Side-chain edits in a minibinder against a DUF4867 protein

The target is a DUF4867 domain-containing protein from Eubacteriales, or possibly one domain of it: MEQISVFDSRFAPYGQVLEGYDFAEICRVMEETTPCPEDGTVYVASVPELEALSVAAELRDRGFGGMPIQIGYCNGTNTRLSCLEYHRTSELDIAVSDMVLLVARQPEIVGGVLDTGCVKAFFVPKGTAVELYATTLHYAPAAVGRGFRMGCVLPRGTNGDAPKITPVGKEDRLLWGANKWVIASVNTDEAQQGAYVGIQGPAVDLMKG

The starting minibinder has 64 residues: MENVRVERLDEKTVRLSLDGREIDVEVTRPGLYVSRISGAQSIVFRLFPDGTVEPVVVARNRPA

In silico complex, binder last:
Amino acid sequence: MEQISVFDSRFAPYGQVLEGYDFAEICRVMEETTPCPEDGTVYVASVPELEALSVAAELRDRGFGGMPIQIGYCNGTNTRLSCLEYHRTSELDIAVSDMVLLVARQPEIVGGVLDTGCVKAFFVPKGTAVELYATTLHYAPAAVGRGFRMGCVLPRGTNGDAPKITPVGKEDRLLWGANKWVIASVNTDEAQQGAYVGIQGPAVDLMKG
Amino acid sequence: MENVRVERLDEKTVRLSLDGREIDVEVTRPGLYVSRISGAQSIVFRLFPDGTVEPVVVARNRPA
């Protein structure tokens, strides 16, 4: 699978590179106080020490127009795509280490199915941050070596317990958490736990070959 | 961090407890550790140079 620079114009449908922020303190706190597991991923939605940094106010006010936010992290060593998710809002992602974003677009879900041929891989170098648009399907980054650390900025409450609903529209079947819709591949932990299964096609794995 | 406990048992062993689950994990040097405690959750804890341990956070095993 070709890895595309996040600075390439082909990224434009998925999001944009963030400018005008100083991420040095987020990177330092992440490197000093967050673990990277030797296998899989860990996710923490809200880290008070990150949210207390002066850049957090900038991200809230200039990044999300003053909406309450959370700043957490997704750290890991995985290279395989198991699931894709989206939010009703953009997500801001900060590469504390080099990482690859595996992404697709919501309109590429057709009849409840996403073909893995739609998935693109964008390389994000350490120190770069991006917005992923609400329509951008994403999940954990894929590792490019020893692992990844990624800061995650989202509206506060994202990924909490899903509201209980009676499904009416087609998208309702994908709802899996607060502000979180997912689509999974077969034979994944997410599928076994009840996530909507609709990813089809050859497996996506950066380590294949 | 409801019901999470982290307890140093001896020089090499830390006991992790969450919601009635309990595991013992090996430690070597001071620093941050992460250990799975269930299919859905991991405990992040810190071992200090003076030998004490503290929980840091209960993390999910899946991304947002």

The target site includes E32 and T33 in a helix, P35 in the following loop, and a strand from T41 to V44, along with Y139, A140, N159, K180, E190 and Q193. All structures and binding changes here are computed predictions, not laboratory observations. Each round edits the best design so far, called the parent sequence.

What happens with S42T, in the binder's fifth strand, when the starting design has no reliable placement to show what S42 touches? The variant ranks worse. Threonine adds a methyl branch, but the placement stays uncertain, so no contact explains the loss.

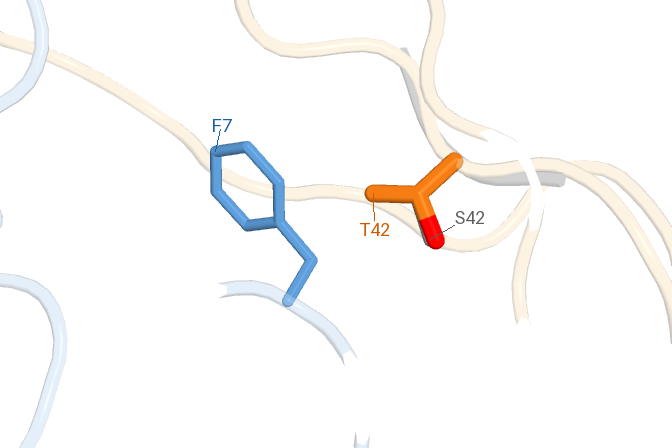
S42T near target F7, with the old side chain overlaid in gray, the new one orange and target residues blue. Each close-up shows one of several predicted models, with close polar atoms joined by dashes; the text counts only contacts that most of the models share.

How about V44N, which makes a hydrophobic residue on that strand polar, again with no known contacts? It underperforms in silico. The binder still lacks a dependable position, leaving the cause open.

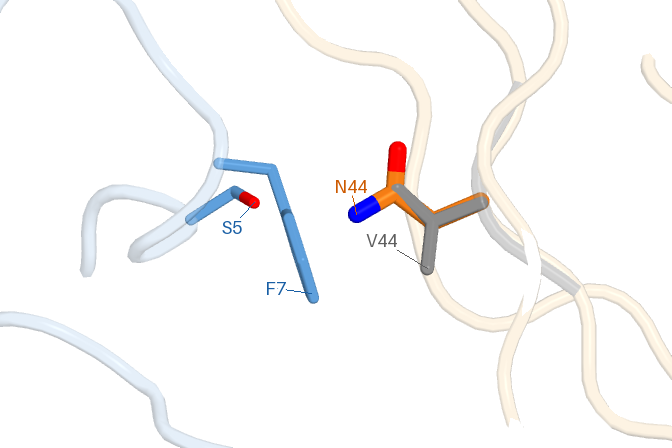
V44N near target S5 and F7, with the old binder overlaid.

What does R60S do, replacing a long, charged residue of unknown contacts in the binder's sixth strand? It ranks better and becomes the parent sequence. The binder now has a defined placement, with S60 resting against target Y43 and their backbones hydrogen-bonded. Arginine may have hindered this close approach of two strands.

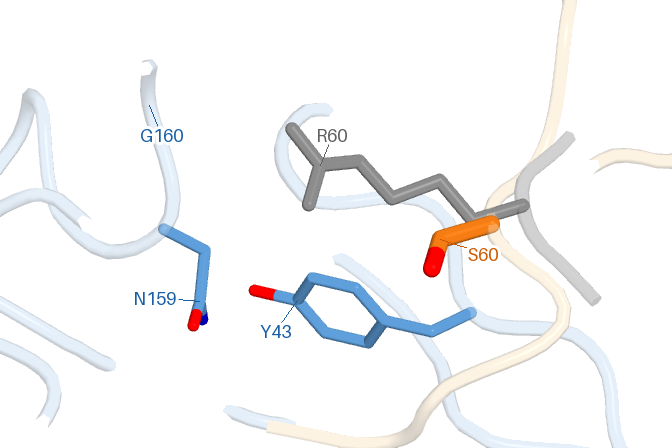
R60S with target Y43, N159 and G160.

Binder N61, in the loop just beyond, only grazes target T41 and V42, so how does N61S fare? It ranks far worse, and the placement becomes uncertain. Such faint contacts do not explain so large a loss.

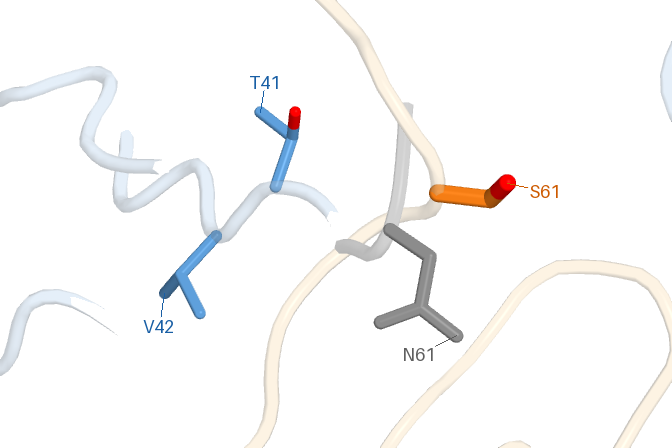
N61S with target T41 and V42.

What follows from A59W, where the binder's sixth strand skims target V42, Y43 and V44? The design underperforms badly in silico and no longer docks reliably. Tryptophan is probably too bulky where the strands meet.

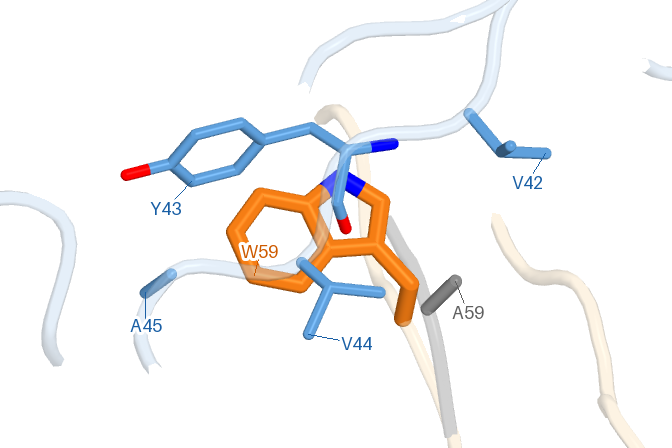
A59W overlaid on the earlier pose, with target V42, Y43, V44 and A45.

Now that binder S42 lies lightly against target V42, what does S42F bring? This variant ranks far worse, with no trustworthy placement. Both threonine and phenylalanine are larger than serine, which suggests limited room.

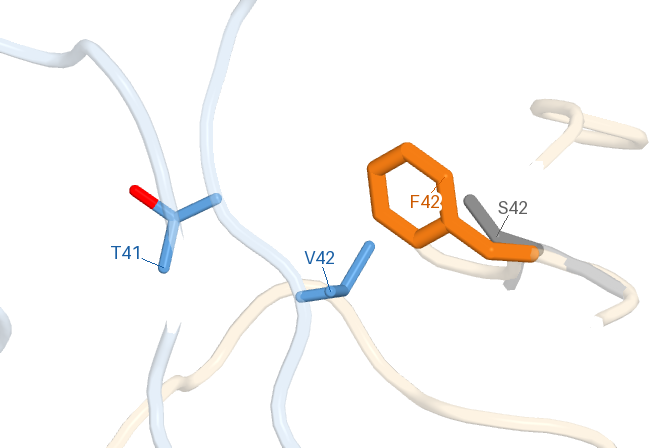
S42F overlaid on the earlier pose, with target T41 and V42.

Binder V44 sits against target P35, so what comes of V44A? It ranks far worse, and the docking turns doubtful. Alanine probably cannot reach the proline ring as valine's methyl groups do.

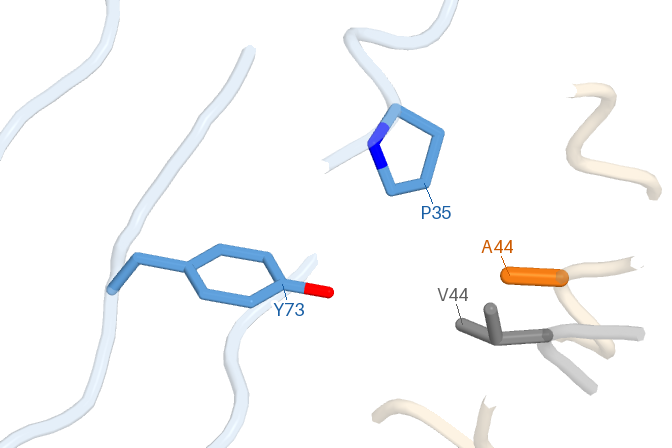
V44A with target P35 and Y73.

And the same trim in the binder's fourth strand, V34A, where valine contacts target P35 and P37? It outperforms the parent sequence in silico and is carried forward. A34 keeps P35 and meets target V42 in place of P37, so the smaller side chain may let the binder settle toward the target strand.

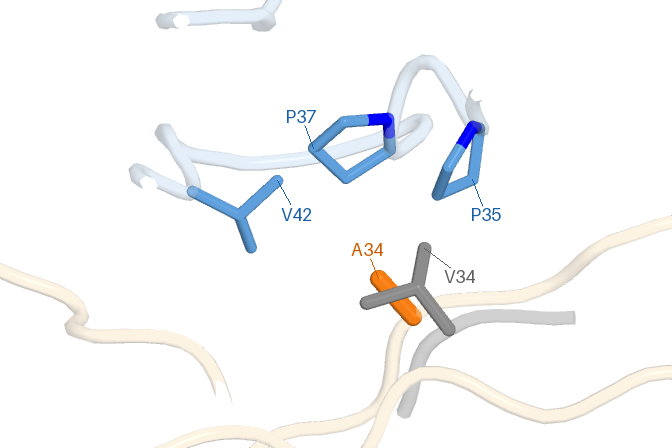
V34A with target P35, P37 and V42.

How does N61T do, given the binder asparagine's light touch on target T41 and V42? It ranks worse. Threonine brushes only T41, and perhaps supports the loop's shape less well than asparagine.

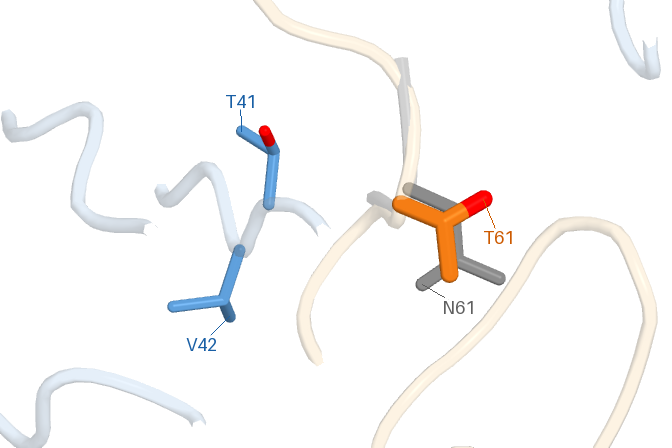
N61T with target T41 and V42.

What if A34Q, V44G and P63A come together? Binder A34 contacts target P35 and V42, and binder V44 shares P35. In the binder's terminal loop, P63 nestles against target T41, C74, Y139 and A140, with a backbone hydrogen bond to K180. The combination ranks far worse and has no reliable placement. Lost packing at 44 and 63 is a plausible cause, but no single edit can be blamed.

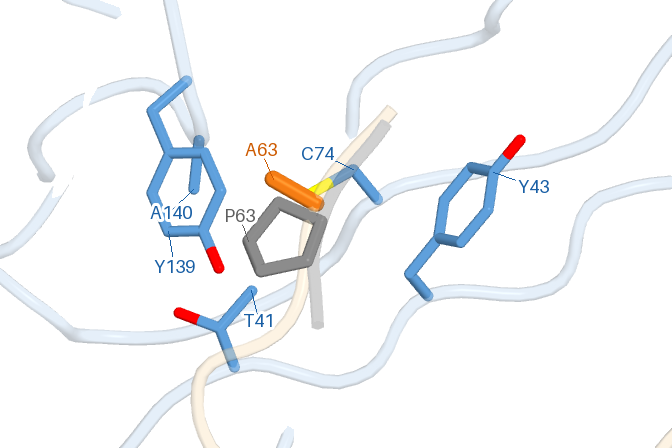
P63A with target T41, Y43, C74, Y139 and A140.

How does A34R alone fare, putting a charge where the binder's alanine meets target P35 and V42? It underperforms heavily in silico, leaving the docking unresolved. Arginine is likely too long and polar for this nonpolar patch.

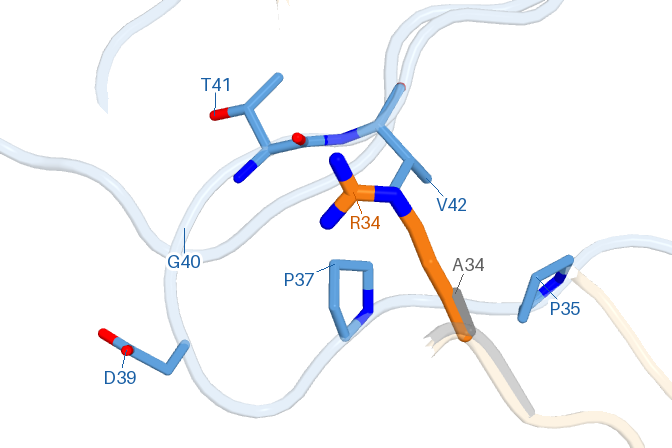
A34R overlaid on the earlier pose, with target residues including P35, P37 and V42.

What about A34G, G39A and A40K together? Binder A34 lies on target P35 and V42, while in a binder loop G39 makes a backbone hydrogen bond to target Q193, which A40 just brushes. The trio ranks far worse, without a dependable placement. Losing the methyl at 34 or disturbing the loop could each be responsible.

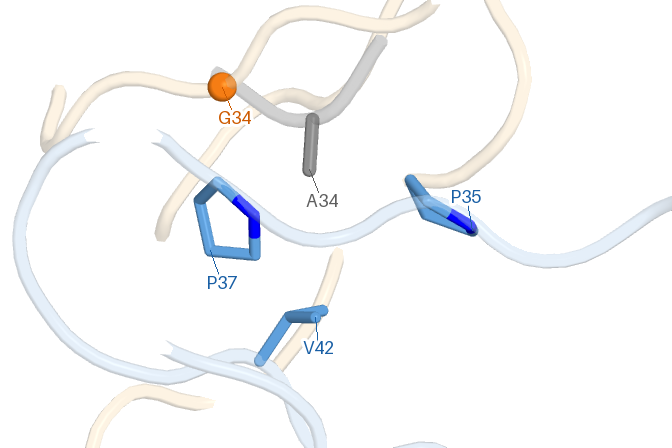
A34G with target P35, P37 and V42.

What does V44M do, lengthening the binder side chain that rests on target P35? The variant ranks far worse and cannot be placed reliably. Since asparagine and alanine also lose here, valine's compact, branched, hydrophobic shape seems to matter.

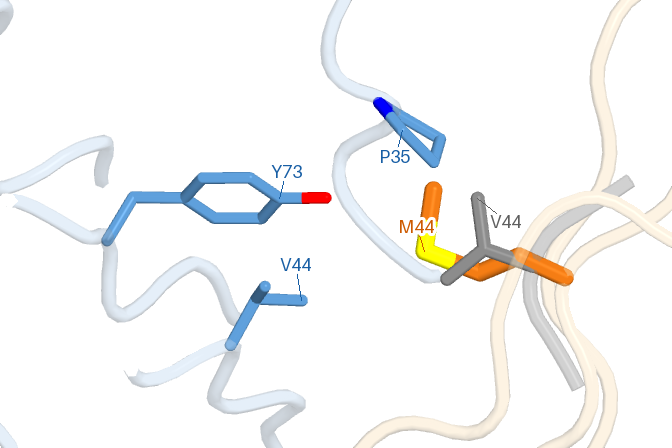
V44M with target P35, V44 and Y73.

And N61H, which puts a ring where the binder's asparagine grazes target T41 and V42? It underperforms sharply in silico, with uncertain docking. Smaller, branched and aromatic replacements all lose, hinting that asparagine favors a particular loop conformation.

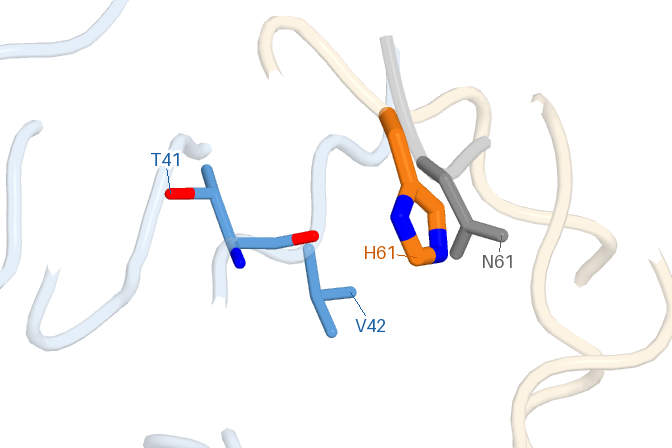
N61H with target T41 and V42.

What comes of combining L32Y, S60Q and R62Q? In the binder's fourth strand, L32 contacts target T33, T34 and P35. Binder S60 pairs with target Y43, and binder loop residue R62 leans on target W176 while hydrogen-bonding to Q193. The design ranks far better, and all three edits enter the parent sequence.

Y32 now covers target E32, T33 and P35, Q60 preserves the Y43 contacts, and Q62 lies against target E190 while keeping the Q193 bond. Elsewhere, binder G39 loses its bond to Q193 and binder P63 its contact with target T41. Tyrosine's broad ring may fit the helix end better, or glutamine may sit more easily beside Q193, but this round cannot separate the edits.

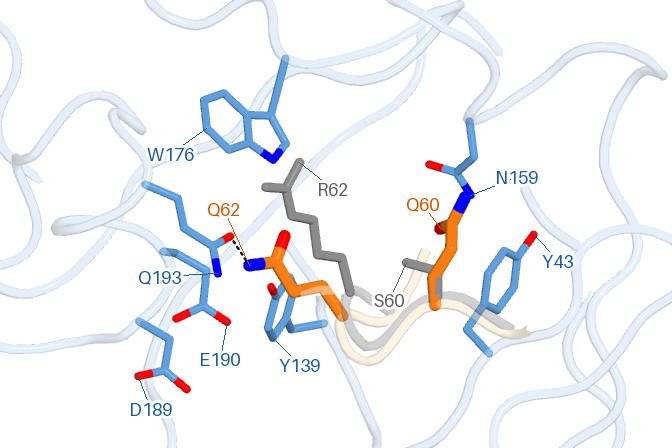
R62Q and S60Q with target residues including Y43, W176, E190 and Q193.

With binder G39 now only skimming target Q193, what does G39A change? It ranks about the same and is not kept. Alanine makes the same slight contact, so the loop apparently tolerates a methyl without benefiting.

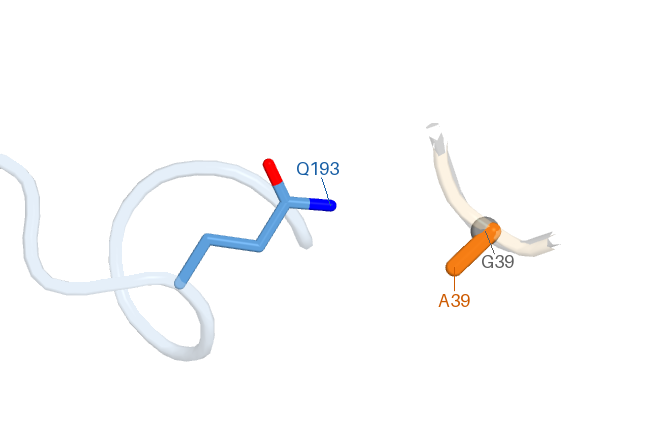
G39A with target Q193.

How do three aromatic edits, A59F, N61Y and P63W, fare? Binder A59 skims target V42 to V44, and binder N61 now has a backbone hydrogen bond to target T41. Binder P63 rests on target Y139 and A140, with its backbone bond to K180. The set ranks far worse, and no reliable placement remains. The rings probably crowd this closely fitted stretch, though their individual effects are unknown.

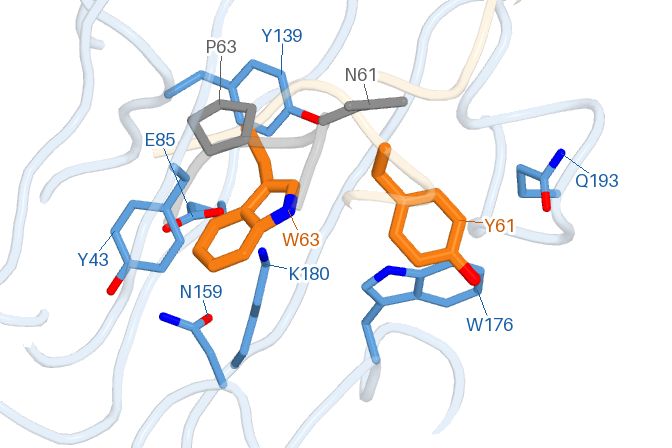
P63W and N61Y with target residues including Y43, Y139, W176 and K180.

What happens when Q60S restores serine where the binder's glutamine pairs with target Y43? The two rank about level, and the parent sequence keeps Q60. Serine retains the backbone bond and packing, while binder Q62 gains a hydrogen bond to target W176 and binder P63 regains target T41. The earlier large gain therefore probably comes from L32Y, R62Q or both.

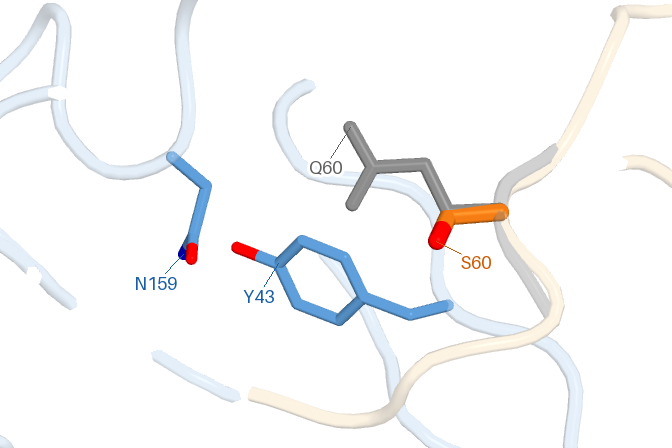
Q60S with target Y43 and N159.

The best design carries L32Y, V34A, R60Q and R62Q, ranks far better than the start and has a confidently predicted interface: MENVRVERLDEKTVRLSLDGREIDVEVTRPGYYASRISGAQSIVFRLFPDGTVEPVVVAQNQPA

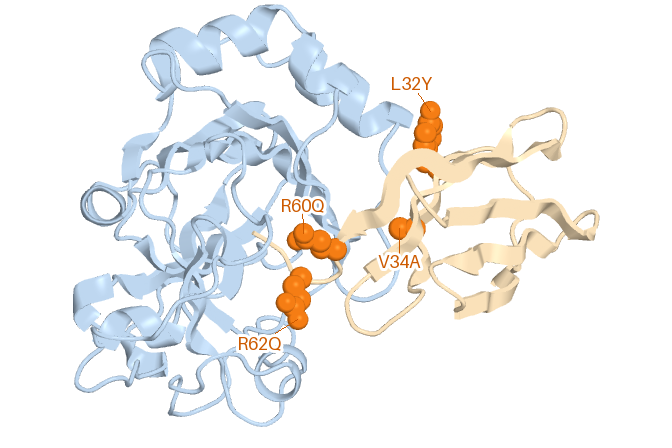
The final complex, with the target pale blue, the binder pale orange and side chains that differ from the start as orange spheres.

The predictions favor a binder that lays its backbone along the target strand, bonding position 60 to Y43 and 61 to T41, with binder V57 against target V44. Serine or glutamine serves at 60, and asparagine is preferred at 61. Around target P35, they favor alanine at binder position 34 and valine at 44. Tyrosine at 32 and glutamine at 62, which reaches target E190 and Q193, are supported only as a pair. The binder's tail completes the interface, with P63 meeting target Y139, A140 and K180, and A64 meeting target Y43 and N159.

For predicted binding, the things to avoid are arginine at binder positions 34 and 60, added bulk at 42 and 59, and any of the tested replacements for binder V44 and N61.